# Substitutions in a minibinder for a ChrR-like cupin

The target is a bacterial ChrR-like cupin domain-containing protein.

Target sequence: MMDARSEFHPAELLARGLSDDPADWIATAREGVWLRPILFDTVSGGWVNITRIRCEGFISRHAHPCPVHAYVLAGEWRYAERDWIARAGDYLFEPAGDIHTLLGLPGGSDTLFNIAGALIELDEQGQTIGYADVFSRIEQAAAHFAAVGLGRDYVRKFIR

Starting binder sequence: MSLRERAREIAEEFRDEFPDQKVFKKLMRAYKGSVKEYADESDLEWLRKFIKLVKHYAGLEADSGSEDAEVLLKIAEALERLLEENQ

The two are predicted to dock like this:
Amino acid sequence: MMDARSEFHPAELLARGLSDDPADWIATAREGVWLRPILFDTVSGGWVNITRIRCEGFISRHAHPCPVHAYVLAGEWRYAERDWIARAGDYLFEPAGDIHTLLGLPGGSDTLFNIAGALIELDEQGQTIGYADVFSRIEQAAAHFAAVGLGRDYVRKFIR
Amino acid sequence: MSLRERAREIAEEFRDEFPDQKVFKKLMRAYKGSVKEYADESDLEWLRKFIKLVKHYAGLEADSGSEDAEVLLKIAEALERLLEENQ
Repeated sequence: MMDARSEFHPAELLARGLSDDPADWIATAREGVWLRPILFDTVSGGWVNITRIRCEGFISRHAHPCPVHAYVLAGEWRYAERDWIARAGDYLFEPAGDIHTLLGLPGGSDTLFNIAGALIELDEQGQTIGYADVFSRIEQAAAHFAAVGLGRDYVRKFIR
Repeated sequence: MSLRERAREIAEEFRDEFPDQKVFKKLMRAYKGSVKEYADESDLEWLRKFIKLVKHYAGLEADSGSEDAEVLLKIAEALERLLEENQ
């Protein structure tokens, strides 16, 4: 089978299901929360990761200047600001401008998040404590892949 | 013998306890990677980070139902004792 794409087209990306290799999962500062990179889109400034939650209660609080799309792969979670629970099979569209407080539930969850741009990190009182963007996520991933013996350049697999 | 080499020895003492030798191999890959990545850090700072890596692997193995998680937790506990002895 021939690949008919021009040498100048970016490669497409296929991510196989959920990974059982710990090296694919980046530990976060929040114990029991991991990120698996899927795509770092350096043209748009967005990224895609799977967030794995295996703890209860407060995970993070973010302001979203850009939209977020979420698809729940397994389990469930909730936002403190909402009365619904996101469950496996659900799709969620989060409009630009939302502030969400992510809470882990018993049994955990795995969720694919497509994040269209930077996240403003907030503390529980709503004060800005930092931000994340596609480049800080790339650096986080590269450092992780180096530390687990895959090498920093492994992150290039996910960059478009 | 450096602290980093002592940590390697501890992990290797548990090699034959792993039901899946691929898990042990991945742990040793992470040992080598972390030594290189954190080469400019003190041995104690490296050891704290390596213990976190072992617990990270244990948590993900436990999540998949793997009995290898128990071996990884034993290694983490042994490394925590090493850390305490050298603080």

All structures here are computer models, and every effect on binding is predicted from them rather than measured.

## 1. Ala30Gln

This candidate ranks far worse than the starting design. Ala30, in the binder's second helix, rests against the target's Val148, whereas with glutamine the binder has no reliable modelled placement. A longer, polar side chain probably fits poorly against this small hydrophobic surface.

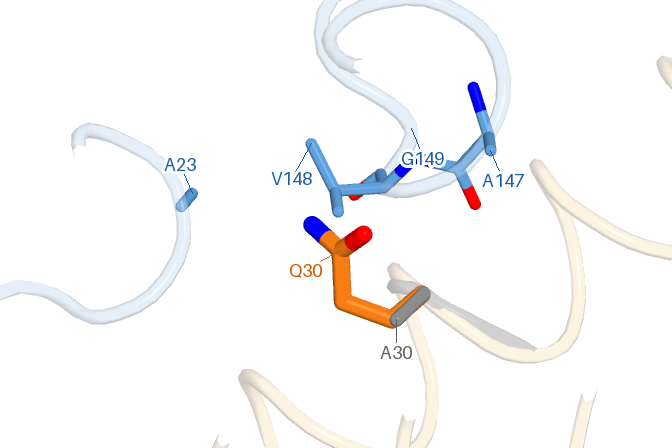
Ala30Gln laid onto the earlier pose near the target's Ala147 and Val148, with the old side chain gray, the new one orange and target residues blue. The close-ups each come from a single predicted structure, whose polar contacts are dashed; some don't hold up in repeat predictions, and the text doesn't count them.

## 2. Glu37Ile

With Glu37Ile, the ranking falls far below the starting design's. Glu37, further along the second helix, lies against the target's Ala146 and Ala147. Isoleucine might seem a natural partner for alanines, but the modelled complex becomes uncertain. Its branched shape may fit less well than flexible glutamate, though the contacts do not settle this.

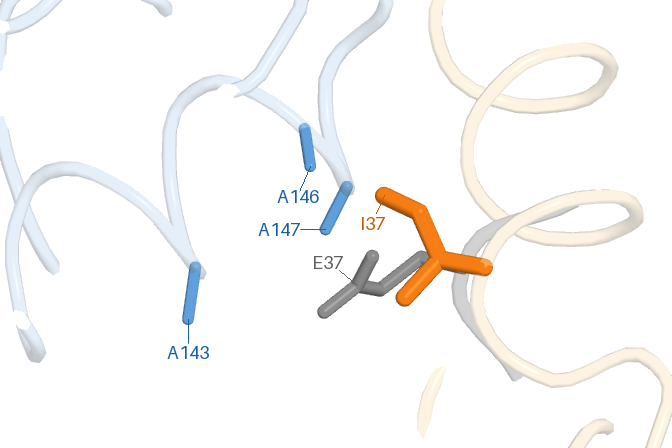
Glu37Ile laid onto the earlier pose, beside the target's Ala143, Ala146 and Ala147.

## 3. His56Trp

The tryptophan candidate ranks worse. His56, in the binder's third helix, hydrogen-bonds to the target's backbone at Pro22 and Trp25 and touches its Ala27. Tryptophan keeps only the Ala27 contact, suggesting that the larger ring cannot place its nitrogen where those bonds need it.

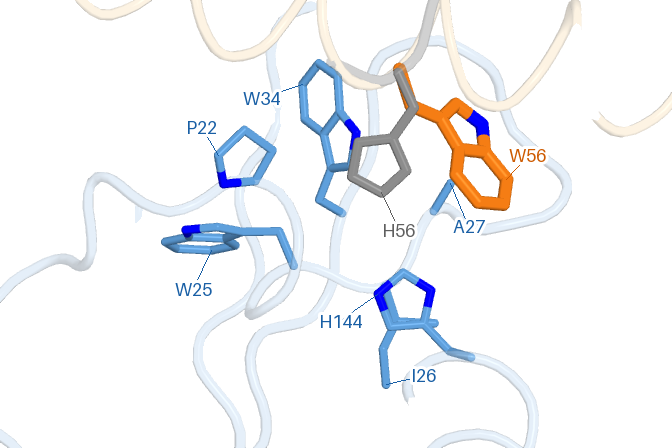
His56Trp with the target's Pro22, Trp25, Ala27 and Trp34.

## 4. His56Pro

Proline at the same position ranks far worse than the starting histidine. It touches the target's Trp25 and Trp34 but cannot donate a hydrogen bond, and it may also distort the helix. Elsewhere, the binder's Leu53 gains contact with the target's Ala147, while its Tyr57 loses the target's Val148.

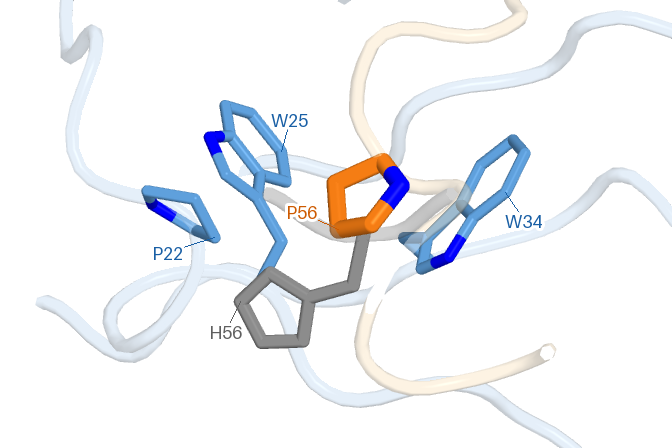
His56Pro, with the old binder laid onto the new pose, near the target's Pro22, Trp25 and Trp34.

## 5. Tyr57Lys and Asp63Ala

Together, these third-helix substitutions rank far worse. Tyr57 normally lies against the target's Pro22 and Val148, and Asp63 forms salt bridges with the target's Arg52 and Arg54. With both an aromatic surface and a complementary charge gone, no dependable binding arrangement emerges. This candidate cannot tell us which loss matters more.

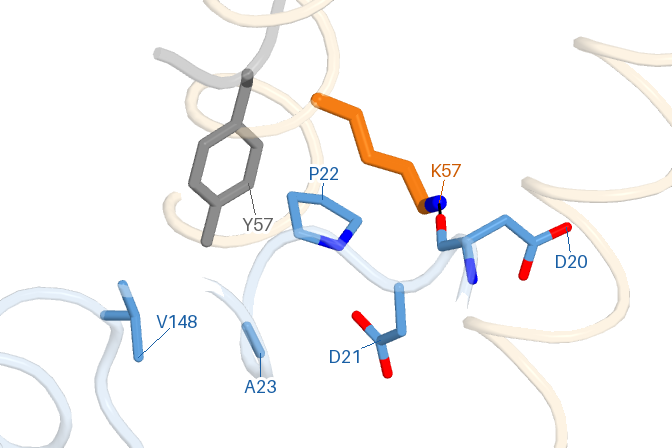
Tyr57Lys among the target's Asp21, Pro22, Ala23 and Val148.

## 6. Glu61Asp

Glu61Asp leaves the ranking about the same. Glu61, in the third helix, only grazes the target's Asp20 and Pro22, and the shorter aspartate makes no lasting contact. There appears to be little to lose here, and glutamate stays.

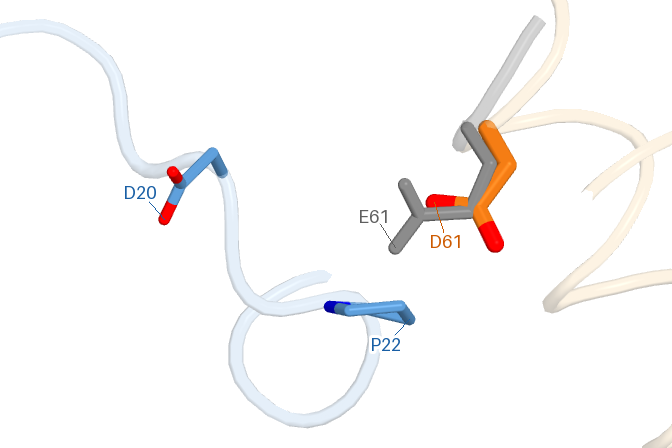
Glu61Asp near the target's Asp20 and Pro22.

## 7. Tyr38Glu

This substitution ranks far worse than the starting design. Tyr38, in the second helix, covers the target's Ala147, and with glutamate the binder's position becomes uncertain. A charged carboxylate is probably a poor replacement for a broad ring over a methyl group.

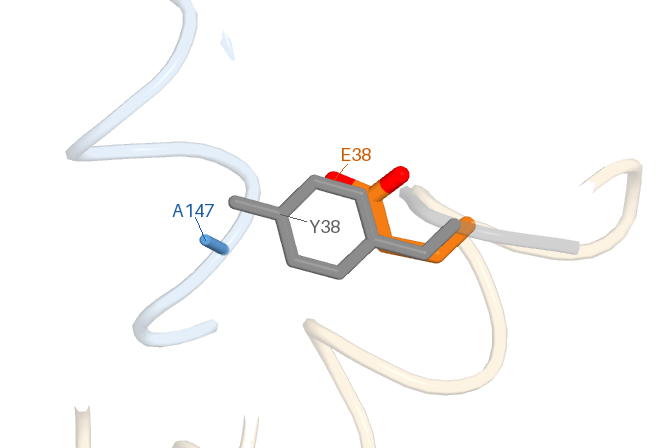
Tyr38Glu beside the target's Ala147.

## 8. Tyr38Leu

Leucine at position 38 also ranks far worse. Although it offers a nonpolar partner for the target's Ala147, it gives no trustworthy model of the complex. The glutamate and leucine results together suggest that tyrosine's size or flat shape matters, whether for touching the target or for supporting the binder's own fold.

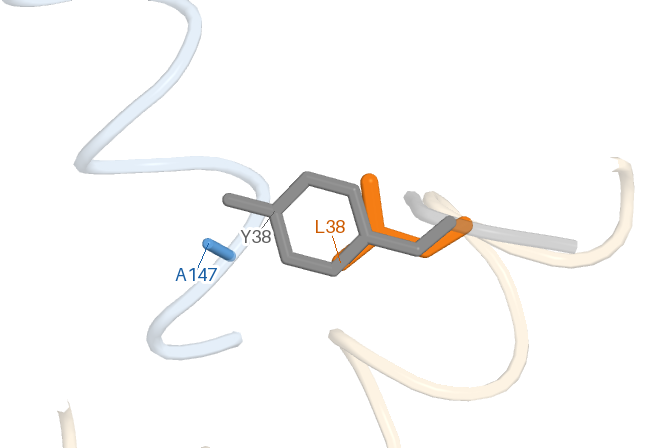
Tyr38Leu laid onto the earlier pose, next to the target's Ala147.

## 9. Tyr57Trp

The candidate with Tyr57Trp ranks worse, so the starting sequence remains the best design so far. Tryptophan touches the target's Pro22 and Val148 just as tyrosine does, so the contacts do not explain the drop. The larger ring may simply fit less comfortably.

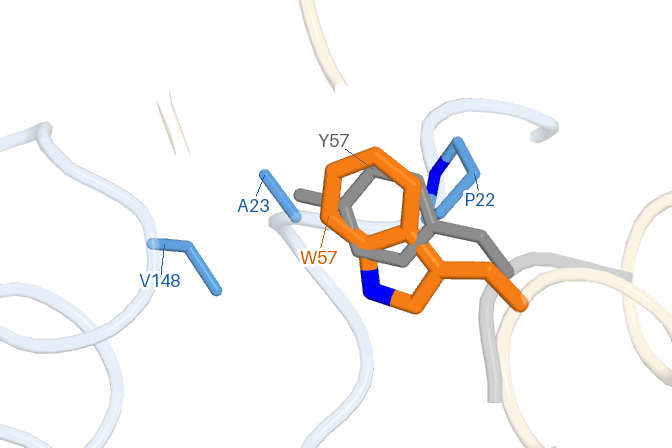
Tyr57Trp with the target's Pro22, Ala23 and Val148.

## 10. Ser64Lys

Ser64Lys ranks better and becomes the best design so far. Ser64, in the third helix, has no consistent contact with the target, but lysine reaches a target loop and hydrogen-bonds to the backbone of Asp20. The added reach is the likely benefit, and a positive charge should suit this acidic neighborhood.

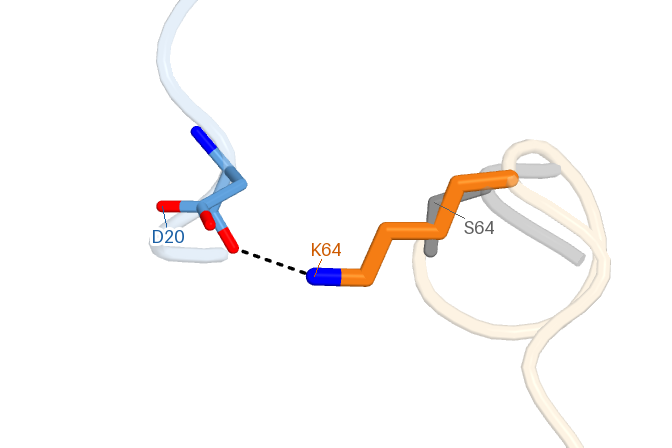
Ser64Lys beside the target's Asp20.

## 11. Ser2Thr and Tyr57Phe

This pair ranks level with the Lys64 design and is not kept. Position 2, in a binder loop, stays clear of the target. Phe57 preserves tyrosine's contacts with the target's Pro22 and Val148, suggesting that the hydroxyl is dispensable.

Smaller shifts occur elsewhere. The binder's Lys26 gains a salt bridge to the target's Asp21, its His56 trades the target's Trp34 for His144, and its Glu37 loses the target's Ala147.

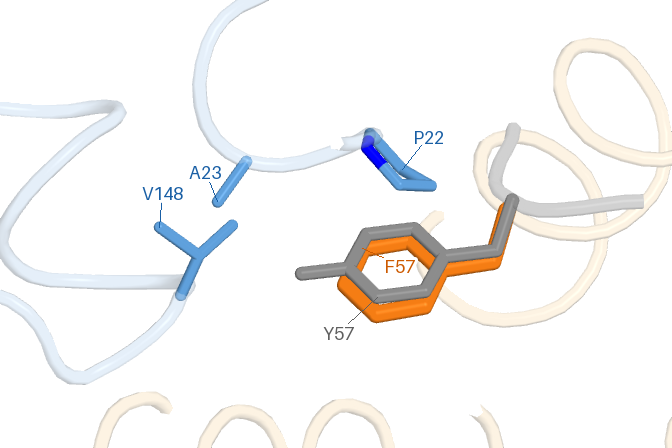
Tyr57Phe with the target's Pro22, Ala23 and Val148.

## 12. Gly59Ala

Adding a methyl group through Gly59Ala ranks better, and the substitution is carried forward with Lys64. Gly59, in the third helix, scarcely meets Trp34 on a target strand. Alanine sits against that ring, while the binder's His56 gives up its own packing there. The methyl probably fills a small gap, and alanine also favors a helix more than glycine does.

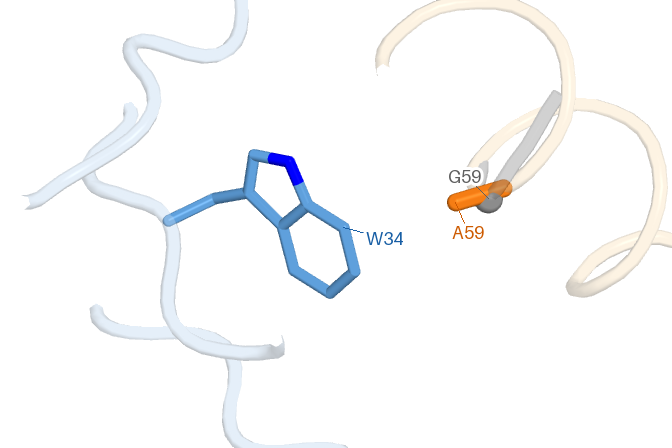
Gly59Ala next to the target's Trp34.

## 13. Trp46Phe

The ranking is essentially unchanged by Trp46Phe, so tryptophan is retained. Neither ring at this third-helix position makes steady contact with the target. The binder's Ser34 gains a hydrogen bond to the backbone of the target's Ala147, with no evident benefit.

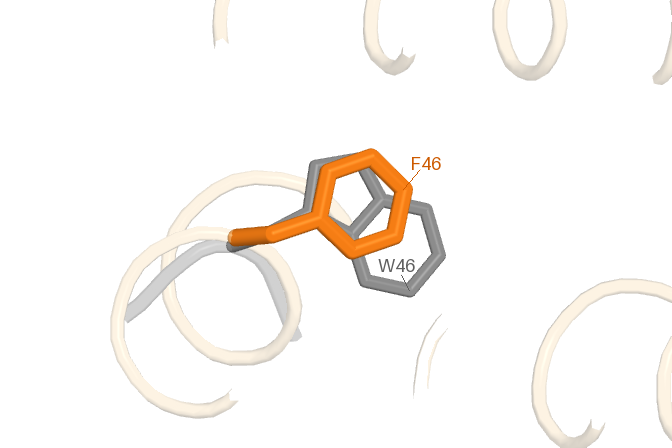
Trp46Phe, with no target residue close enough to be drawn.

## 14. His56Leu

This candidate ranks far worse than the best design so far. In that design, His56 hydrogen-bonds to the target's Trp34 as well as to the backbone of Pro22 and Trp25. Leucine touches the same residues but cannot form those bonds.

The second helix changes partners too. Its Glu37 gains the target's Ala143 and a salt bridge to Arg152, while its Lys26 and Arg29 lose contacts with the target's Asp21, and Arg29 also leaves Leu150. Tryptophan, proline and leucine all lose histidine's hydrogen bonds and all rank worse, which points to those bonds as the important feature.

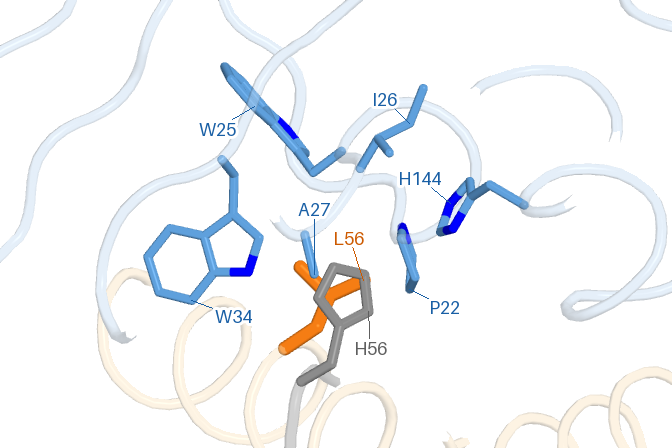
His56Leu among the target's Pro22, Trp25 and Trp34.

## 15. Tyr57Phe and Glu61Tyr

The combination ranks better, and both substitutions join Ala59 and Lys64 in the best design so far. Phe57 keeps the contacts with the target's Pro22 and Val148. Where Glu61 only brushed the target, Tyr61 settles against Pro22, and aromatic rings generally pair well with proline. That contact is a plausible source of the gain, but Glu61Tyr is not tested alone.

Meanwhile, the binder's Arg29 exchanges its salt bridge with the target's Asp21 for a hydrogen bond to the backbone of Val148. Its Glu37 loses the target's Ala147, and its Lys64 loses the hydrogen bond to the target's Asp20.

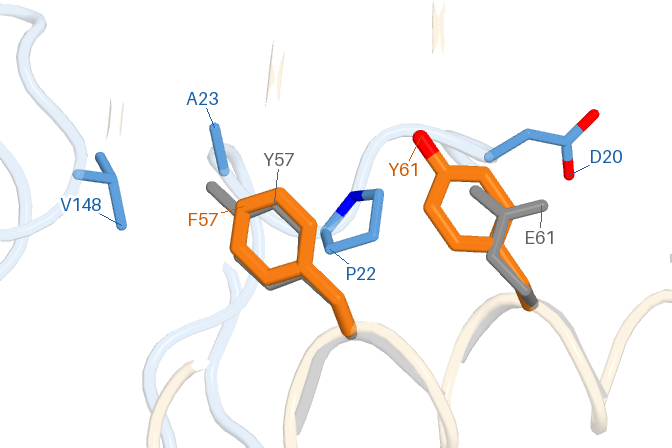
Tyr57Phe and Glu61Tyr around the target's Asp20, Pro22, Ala23 and Val148.

## 16. Asp63Ala

On its own, Asp63Ala ranks far worse than the best design so far. Asp63 pairs with the target's Arg52 and Arg54, and alanine has neither the charge nor the reach to engage them. The binder's Lys64 gains a salt bridge to the target's Asp20 and its His56 touches the target's Ala27, but these do not compensate. Losing the arginine pairing may therefore explain part of the drop in candidate 5.

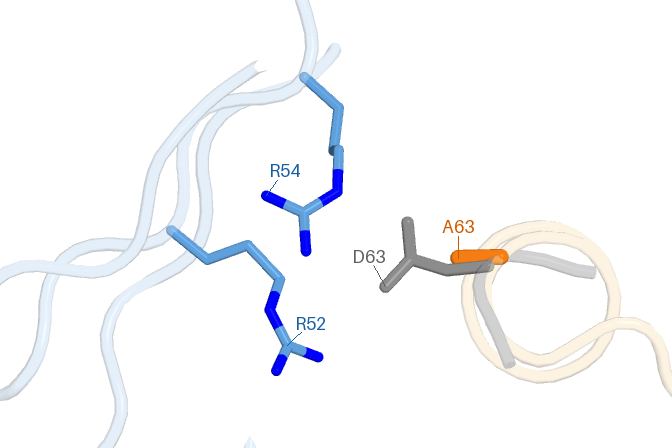
Asp63Ala facing the target's Arg52 and Arg54.

## 17. Leu60Ser

Serine in place of Leu60 ranks far worse. From the third helix, leucine nestles against the target's Pro22, Trp25 and Trp34, while serine reaches only Pro22. A small polar side chain probably leaves this hydrophobic patch poorly covered, and a new salt bridge from the binder's Lys64 to the target's Asp20 does not offset the loss.

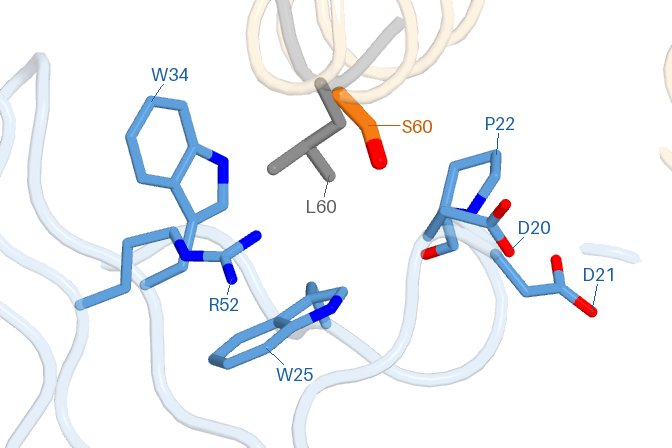
Leu60Ser with the target's Pro22, Trp25 and Trp34.

## The resulting design

Candidate 15 is the best overall. It carries Tyr57Phe, Gly59Ala, Glu61Tyr and Ser64Lys, ranks far better than the starting design, and has a confidently predicted interface.

Final binder sequence: MSLRERAREIAEEFRDEFPDQKVFKKLMRAYKGSVKEYADESDLEWLRKFIKLVKHFAALYADKGSEDAEVLLKIAEALERLLEENQ

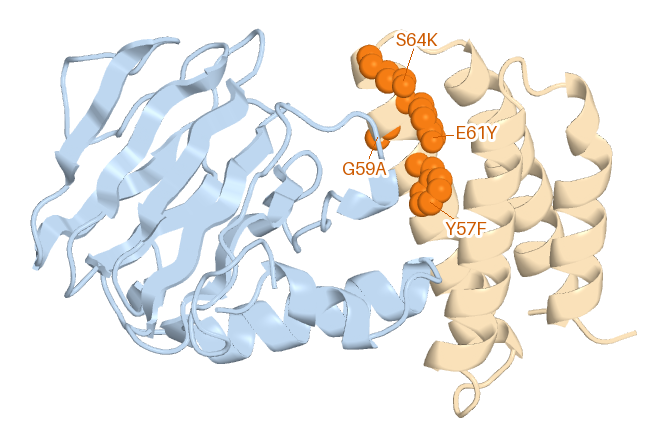
The whole final complex, with the target pale blue, the binder pale orange and the side chains that differ from the start as orange spheres.

## What the predictions favor

Around the target's Pro22, Trp25 and Trp34, the predictions favor close nonpolar packing with well-placed hydrogen bonds. The binder's third helix supplies histidine at 56 for those bonds, leucine at 60 to cover the patch, and alanine at 59 against Trp34. Phenylalanine or tyrosine at 57 spans the target's Pro22 and Val148, and tyrosine at 61, tested only alongside Phe57, adds to the Pro22 contact.

Nearby charges call for complementary partners: aspartate at binder position 63 for the target's Arg52 and Arg54, and lysine at 64 near its Asp20.

Against the target's helix from Ala146 to Val148, the predictions favor keeping the binder's small Ala30, flexible Glu37 and aromatic Tyr38. The binder's Lys26, Arg29, Ser34 and Leu53 also contact the target, but their preferences are untested.

The substitutions to avoid are those that remove His56's hydrogen bonds or Asp63's charge, put a small polar residue at 60, lengthen the side chain at 30, or replace the ring at 38. Extra bulk or hydrophobicity is no guarantee of better predicted binding, as tryptophan at 57 and isoleucine at 37 show.